A binder at this site must cover exposed hydrophobic side chains while accommodating the acidic ones around them, which are costly to strip of water without a polar partner. The target is a glutaredoxin-like domain from Aliicoccus persicus, and the binder is a nanobody.

Target sequence: MKLNFYTRNNCMNCDDGEIQLALALEDYPDVIVEKIDIDTSDALLQKYMLEVPVVEHRGKVIQYGQIDFVTILEYVEKNI

Starting nanobody: QVQLVETGGGLVQAGGSLRLSCAASGSTSGIDLMGWFRQAPGKEREFVATINWIGGSTYYADSVKGRFTISRDNGKNMVYLQMHSLKPEDTAIYYCAARRRSPSGRGPAKIYWGQGTQVTVSS

Modelled complex:
């Protein structure tokens, strides 16, 4: 399983979301997280600038804006 | 197994205060995180606040920062949500949640949910 984590620098909710994502995945070391800085692409900025941080799996947004470990963990357990 | 029971919900006027309580029973020594979530009719469940059971660090939804405080009493296996400056948009069923780790450290931690307590804020 691979999750995309769309983020940017100087974003408190992004920093908090990364901590929450790590908490959710502590027991799932085989789940790969691709951390993607949206400031590297105009297309990513247009898509995600108002929503970061975003956790996405196979094109589906799991959670955005504020990430909590419970929501992510429940998704991972149902889809692994 | 962990059982969670929420109390303290009710009807309150806008600007008022409530304190929710969640009593944990069963194998509470394995709990490492607890929190509150809420769900209004026709909406998805929303994160409210979490507390790290061992370190005491807290995390809040932006919509409740400065108004709500999560706290714990390890001696009583209780977690609390102190709510101030309540608004009609805080109206929801509030659910307590706990993450419990296996004593062996093998296998994933499990999430346990309470049945919820209704909070209604009138204007």
């Amino acid at each position: 399983m691979k999750l995309n984590f769309y983020t940017r620098n100087n974003c408190m909710n992004c920093d908090d979301g990364e901590i929450q994502l790590a908490l959710a995945l502590e027991d799932y070391p085989d789940v790969i997280v691709e951390k993607i800085d949206i400031d590297t692409s105009d297309a990513l900025l247009q898509k995600y600038m108002l929503e970061v941080p975003v956790v996405e799996h196979r094109g589906k947004v799991i959670q955005y804006g504020q990430i909590d470990f419970v929501t992510i963990l429940e998704y991972v357990e149902k889809n692994i | 197994q962990v059982q969670l029971v929420e109390t303290g919900g009710g009807l309150v006027q806008a600007g008022g205060s409530l304190r929710l309580s969640c009593a944990a029973s069963g194998s509470t020594s394995g709990i490492d995180l607890m929190g509150w979530f809420r769900q209004a009719p026709g909406k998805e469940r929303e994160f409210v606040a979490t507390i790290n059971w061992i370190g005491g660090s807290t995390y809040y939804a932006d919509s409740v920062k400065g108004r709500f405080t999560i706290s714990r009493d390890n001696g009583k296996n209780m977690v609390y949500l102190q709510m101030h400056s309540l608004k009609p948009e805080d109206t929801a069923i509030y659910y307590c949640a706990a993450r419990r780790r296996s004593p062996s450290g093998r296998g994933p931690a499990k999430i346990y949910w309470g049945q919820g307590t209704q909070v209604t804020v009138s204007s």

Every effect reported here rests on a model's scoring of a predicted interface, so structures and outcomes are computed, not measured. Numbering is sequential along each chain, not by an antibody scheme.

At the outset, the nanobody's framework lies against target Asp68, Val70 and Glu74. Of its binding loops, CDR1 meets target Leu23 and Phe69, CDR2 reaches Asp16 and Gln20, and CDR3 engages Glu26 and Asp27. Each design is built from and compared with the current lead, initially this starting sequence. All substitutions are in the nanobody.

Problem: Tyr59 in CDR2 rests against target Asp16 and Gln20 and hydrogen-bonds to the backbone of Ile67. What does threonine in place of Tyr59 do?

Solution: It is predicted to impair binding, and no reliable pose emerges. Threonine keeps a hydroxyl but is probably too short to reach the same partners.

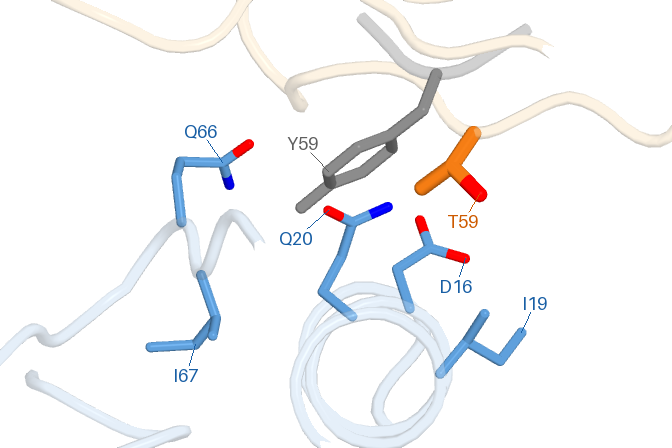
Threonine (orange) in place of Tyr59 (gray), with target residues including Asp16, Gln20 and Ile67 (blue). Here and below, any dashes link polar atoms that lie close in one sampled model; the text goes by what most predictions agree on, which may be fewer bonds.

Problem: With the same tyrosine contacts at stake, how does leucine in place of Tyr59 fare?

Solution: It scores below the current lead, with its placement uncertain. Leucine offers hydrophobic bulk, but may miss the flat ring, the hydroxyl or both.

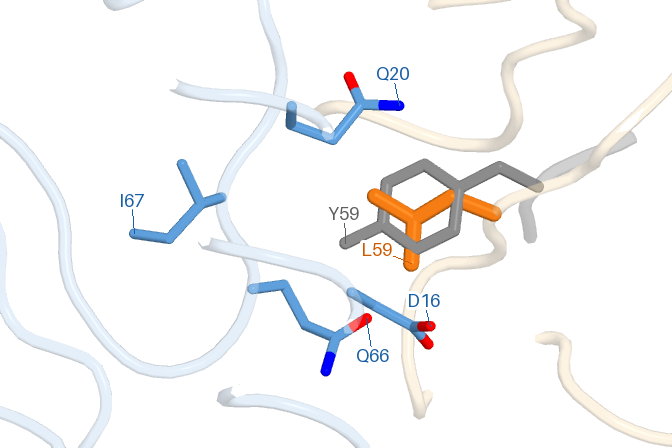
Leucine in place of Tyr59, near target Asp16, Gln20 and Ile67.

Problem: Arg101 in CDR3 forms salt bridges with target Glu26 and Asp27. What follows from glycine in place of Arg101, together with glutamate in place of Tyr59?

Solution: The predicted loss is large, and the model cannot settle on a pose. Glutamate may be repelled by target Asp16, while glycine cannot form the salt bridges; their shares are unknown.

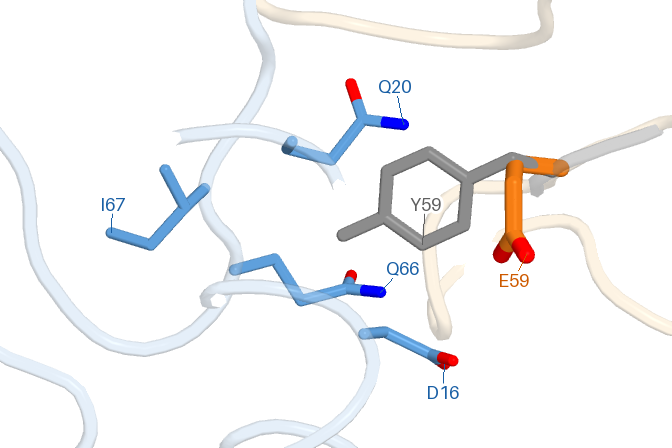
Glutamate in place of Tyr59, overlaid on the earlier pose beside target Asp16, Gln20 and Ile67.

Problem: Neither Asp32 in CDR1 nor Ser102 in CDR3 touches the target consistently. What about alanine in place of Asp32 and lysine in place of Ser102?

Solution: This design is predicted to bind far better and becomes the current lead. Lys102 lies against target Asp27, with hydrogen bonds involving each residue's backbone. Elsewhere, nanobody Phe37 and Thr50 pick up target Phe69, and Thr50 hydrogen-bonds to Gln20, although some CDR3 links to target Glu26 and Asp27 disappear. A more positive binder plausibly suits this acidic surface, but neither substitution can be credited alone.

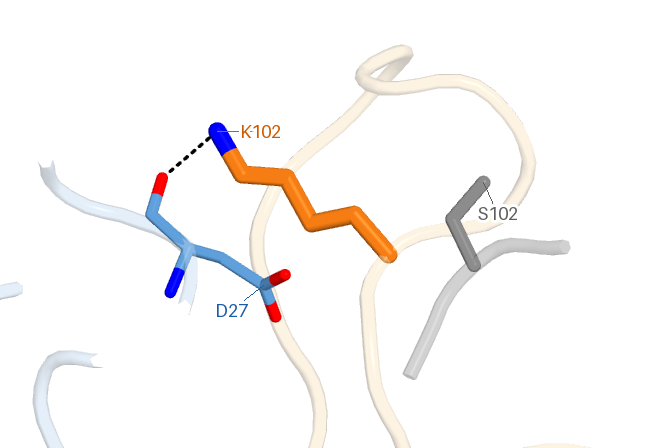
Lysine in place of Ser102 beside target Asp27, with the old binder overlaid on the new pose.

Problem: Lys102 now holds target Asp27, and Tyr59 lies against target Asp16, Gln20 and Ile67. What happens with arginine in place of Tyr59 and asparagine in place of Lys102?

Solution: The pair scores far below the current lead and yields no dependable pose. Two sets of contacts may be disturbed at once, even though net charge is preserved.

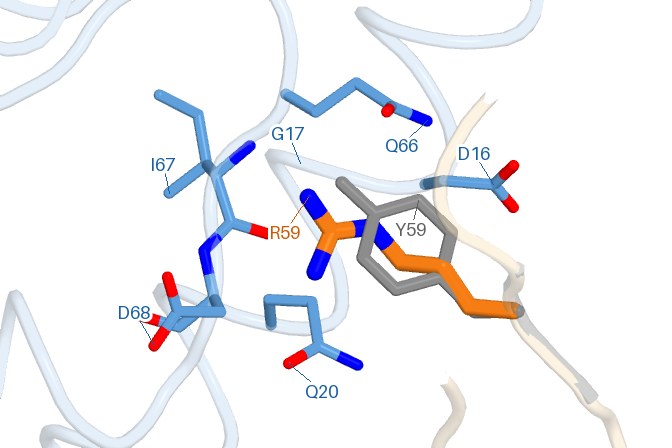
Arginine in place of Tyr59, overlaid on the earlier pose near target Asp16, Gln20 and Ile67.

Problem: Arg101 now simply leans on target Glu26, and Pro108 grazes target Tyr28 and Glu77. How do leucine in place of Arg101 and serine in place of Pro108 fare?

Solution: They bring a predicted gain, and both are carried forward. Leu101 keeps the Glu26 contact, while Ser108 has no regular partner. Nanobody Lys110 gains target Asp27 and Tyr28, and Ile111 gains target Phe69, as Lys102 and Ala109 lose some packing. The benefit may come from CDR3 resettling.

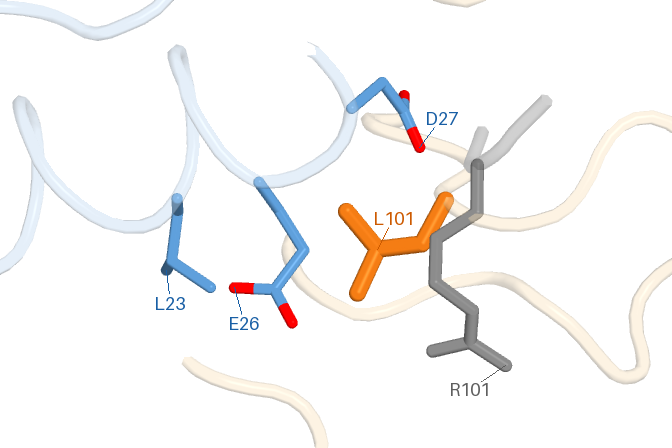
Leucine in place of Arg101, with target Leu23, Glu26 and Asp27.

Problem: Asn52 in CDR2 only brushes target Ile19 and Leu23. What does tyrosine in place of Asn52 do?

Solution: It is predicted to improve binding and joins the current lead. Tyr52 packs against both residues and hydrogen-bonds to target Gln20, while nanobody Lys110 loses its bond to target Tyr28. Fuller coverage of the helix may explain the edge over asparagine, though a useful contact need not be essential.

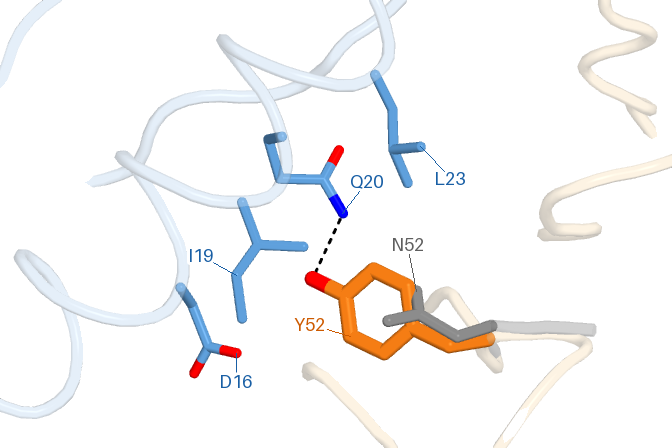
Tyrosine in place of Asn52, with target Ile19, Gln20 and Leu23.

Problem: Tyr52 covers target Ile19, Gln20 and Leu23, whereas Ser108 is unengaged. What comes of proline in place of Tyr52 and glutamate in place of Ser108?

Solution: Predicted binding is about unchanged, so the current lead stays. Neither new residue holds the target, though nanobody Lys110 regains its hydrogen bond to target Tyr28. The contacts do not clearly explain why the tyrosine can be spared here.

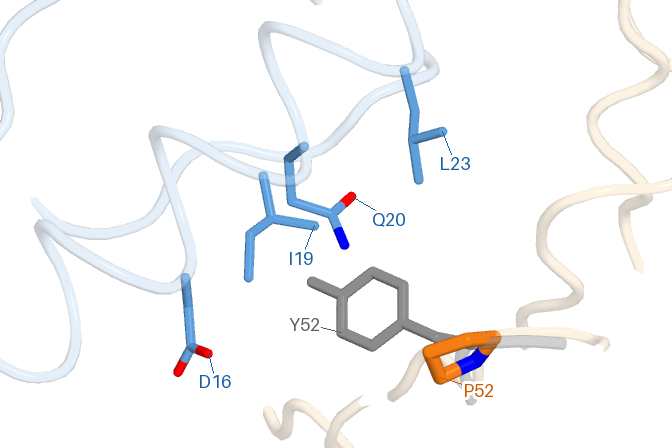
Proline in place of Tyr52, with target Ile19, Gln20 and Leu23.

Problem: Tyr59 still meets target Asp16, Gln20 and Ile67, while Gly107 makes no lasting contact. What about leucine in place of Tyr59 with alanine in place of Gly107?

Solution: A large predicted loss results, without a trustworthy pose. Leucine alone scores below tyrosine in the starting design, making it the likelier cause, though alanine may also restrict CDR3.

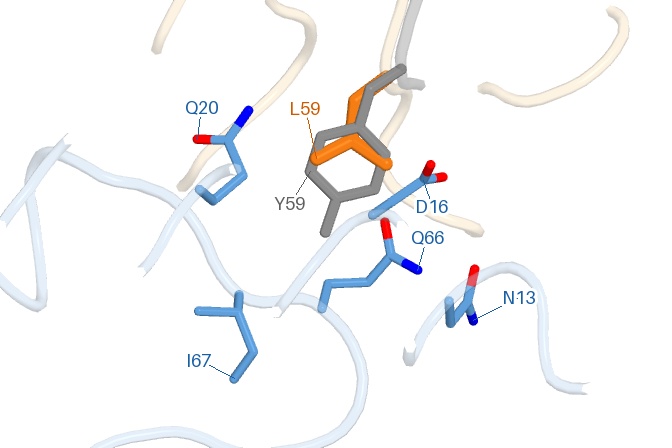
Leucine in place of Tyr59, with target Asn13, Asp16, Gln20 and Ile67.

Problem: Leu33 sits against target Leu23 and Phe69, and Tyr52 against target Ile19, Gln20 and Leu23. What is the effect of phenylalanine in place of both Leu33 and Tyr52?

Solution: The design is predicted to bind far worse, and its pose is unresolved. A ring at position 33 may crowd the interface, and Phe52 lacks a hydrogen-bonding hydroxyl. Since the proline design does without that hydroxyl, crowding seems more likely.

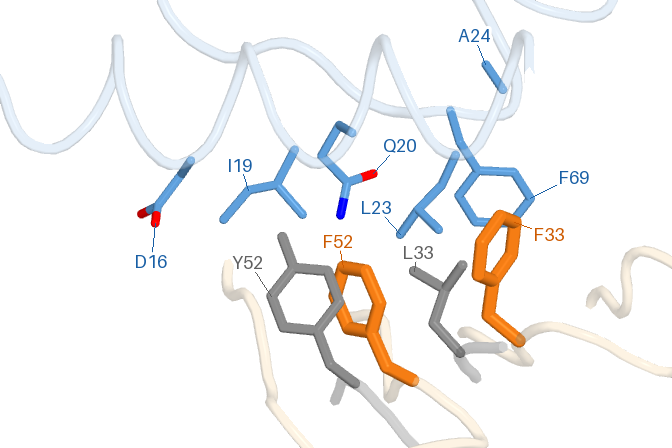
Phenylalanine in place of Leu33 and Tyr52, with target Ile19, Gln20, Leu23 and Phe69.

Problem: Given the same Tyr52 contacts and an unengaged Gly107, how do lysine in place of Tyr52 and serine in place of Gly107 fare?

Solution: Together they are predicted to impair binding. Lys52 keeps only target Ile19, and Ser107 finds no partner. A charge may sit poorly by this hydrophobic patch, or the loop may miss its glycine.

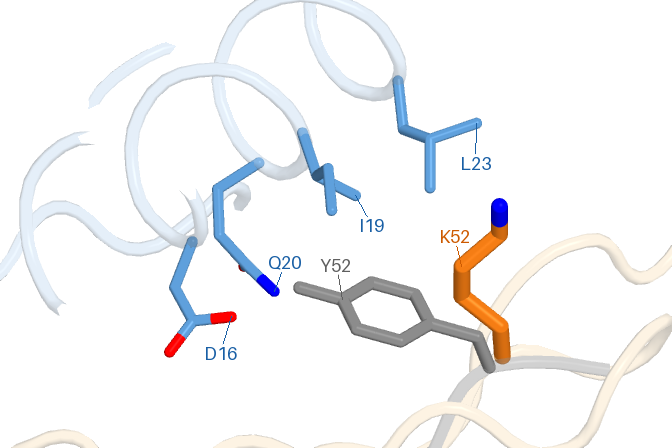
Lysine in place of Tyr52, with target Ile19, Gln20 and Leu23.

Problem: Ser108 has no stable contact with the target. Does aspartate in place of Ser108 matter?

Solution: It scores about level with the current lead and is not kept. Aspartate also stays unengaged, probably leaving its charge in water.

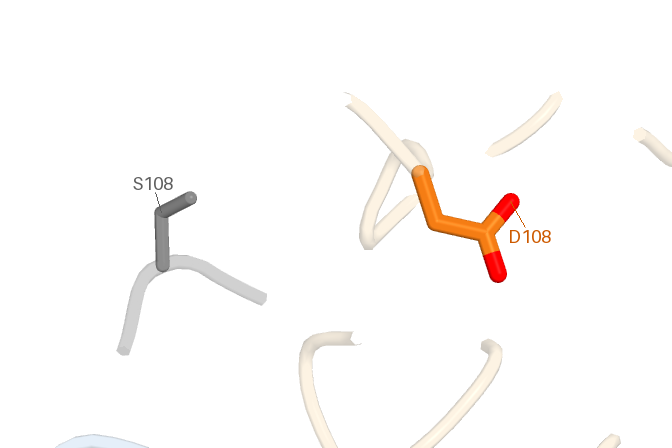
Aspartate in place of Ser108, with the old binder overlaid on the new pose and no target residue close enough to draw.

Problem: Gly105 in CDR3 likewise lacks a target partner. What does alanine in place of Gly105 do?

Solution: Predicted binding hardly moves, and glycine stays. Alanine adds no contact, and the loop apparently has room for its methyl group.

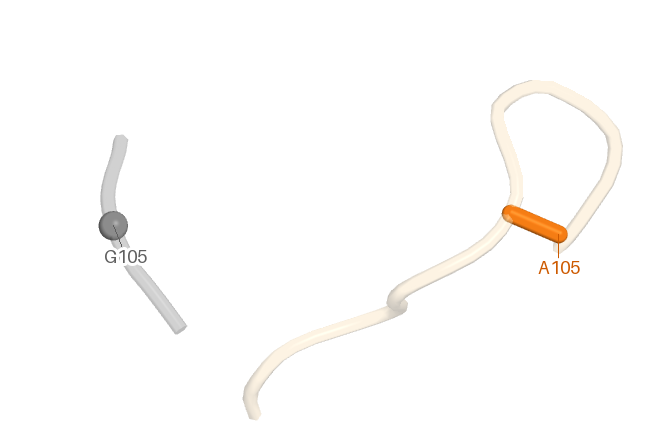
Alanine in place of Gly105, with the old binder overlaid on the new pose and no target residue within drawing range.

Problem: Ala32 grazes target Leu23. Arg99 hydrogen-bonds to that residue's backbone, forms a salt bridge with target Asp27 and rests on Phe69. What follows from aspartate in place of Ala32 and valine in place of Arg99?

Solution: The design scores far below the current lead. The nanobody docks differently, with Val99 on target Ile19 and Asp32 unengaged. Losing arginine's reach and polar bonds is a plausible cause, but the restored negative charge may contribute.

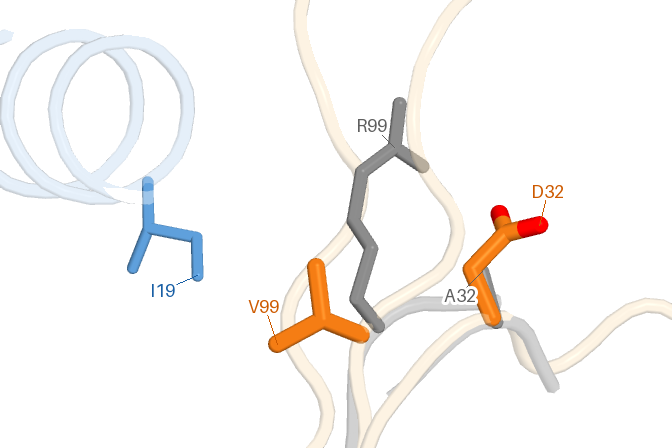
Valine in place of Arg99 and aspartate in place of Ala32, with target Ile19 and the old binder overlaid on the new pose.

Problem: Thr50 and Tyr52 both hydrogen-bond to target Gln20, and between them cover target Phe69, Ile19 and Leu23. What about leucine in place of Thr50 and lysine in place of Tyr52?

Solution: The predicted loss is large. The pose shifts, putting both new residues on target Leu23, with Leu50 also on Phe69. Nanobody Tyr59 loses its packing against target Asp16 and Gln20 and its bond to Ile67, while nanobody Asp62 approaches the like-charged target Asp16. Removing two partners of Gln20 may let the interface slip.

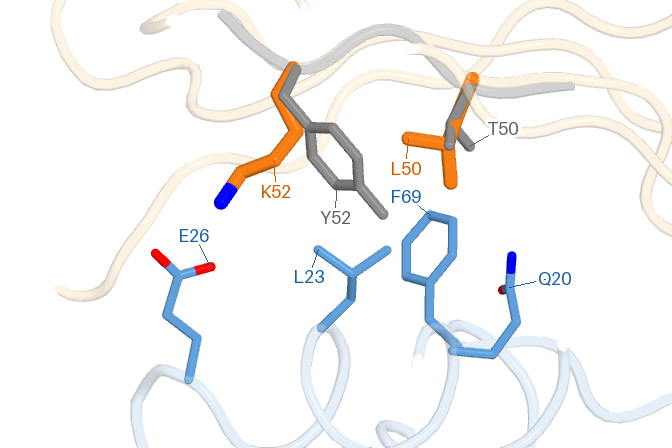
Leucine in place of Thr50 and lysine in place of Tyr52, near target Gln20, Leu23 and Phe69, with the old binder overlaid on the new pose.

Problem: Tyr52 and Tyr59 together span target Asp16, Ile19, Gln20, Leu23 and Ile67. How do methionine in place of Tyr52 and histidine in place of Tyr59 fare?

Solution: They are predicted to impair binding greatly, leaving no convincing pose. Histidine is aromatic but may fall short of the Ile67 backbone; methionine's part cannot be separated.

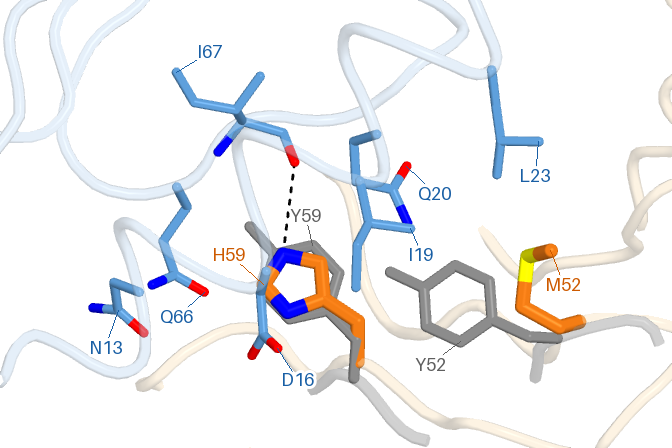
Methionine in place of Tyr52 and histidine in place of Tyr59, with target Asp16, Ile19, Gln20, Leu23 and Ile67.

Problem: Leu101 touches target Glu26, and Ser108 remains free. What happens with phenylalanine in place of Leu101 and arginine in place of Ser108?

Solution: This design is predicted to bind worse. Phe101 touches target Leu23 as well as Glu26, and Arg108 brushes target Glu77. These extra contacts leave the loss unexplained.

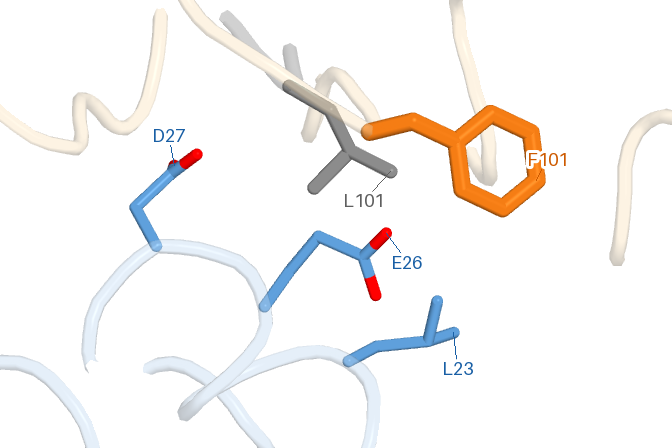
Phenylalanine in place of Leu101, with target Leu23, Glu26 and Asp27.

The best design overall carries Ala32, Tyr52, Leu101, Lys102 and Ser108. It is predicted to bind far better than the start, with a confidently modelled interface.

Final nanobody: QVQLVETGGGLVQAGGSLRLSCAASGSTSGIALMGWFRQAPGKEREFVATIYWIGGSTYYADSVKGRFTISRDNGKNMVYLQMHSLKPEDTAIYYCAARRLKPSGRGSAKIYWGQGTQVTVSS

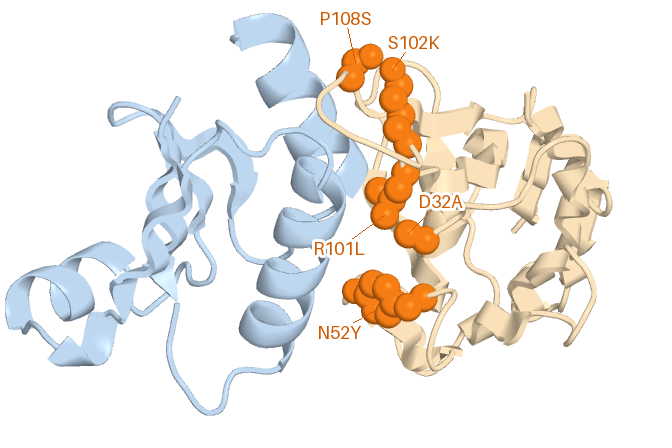
The final complex, with the target pale blue, the nanobody pale orange and side chains that differ from the start as orange spheres.

For this target, the predictions favor hydrophobic cover edged with polar bonds. Nanobody Leu33, Phe37, Ile111 and Trp113 cover target Leu23, Phe69, Val70 and Leu73. Around them, Phe47 meets target Asp68, Arg45 pairs with target Glu74, and Tyr60 and Asp62 bond to target Gln66. Of these nanobody residues, only Leu33 is tested by substitution.

The clearest preference is for tyrosine at position 59, offering both a ring and a hydrogen bond to the target backbone. Tyrosine also scores above asparagine at 52, though it appears dispensable. Paired substitutions suggest, less firmly, a medium aliphatic side chain at 33, a small hydrogen-bonding one at 50 and arginine at 99. Ala32 with Lys102, and Leu101 with Ser108, are favored as pairs, although of these only Leu101 is among the final steady contacts. Positions 105 and 108 tolerate small changes.

The predictions argue against replacing Tyr59 and, more tentatively, against extra bulk at 33 or 50, lysine at 52 and aspartate at 32. Despite the target's acidity, added positive charge does not reliably bring a predicted gain.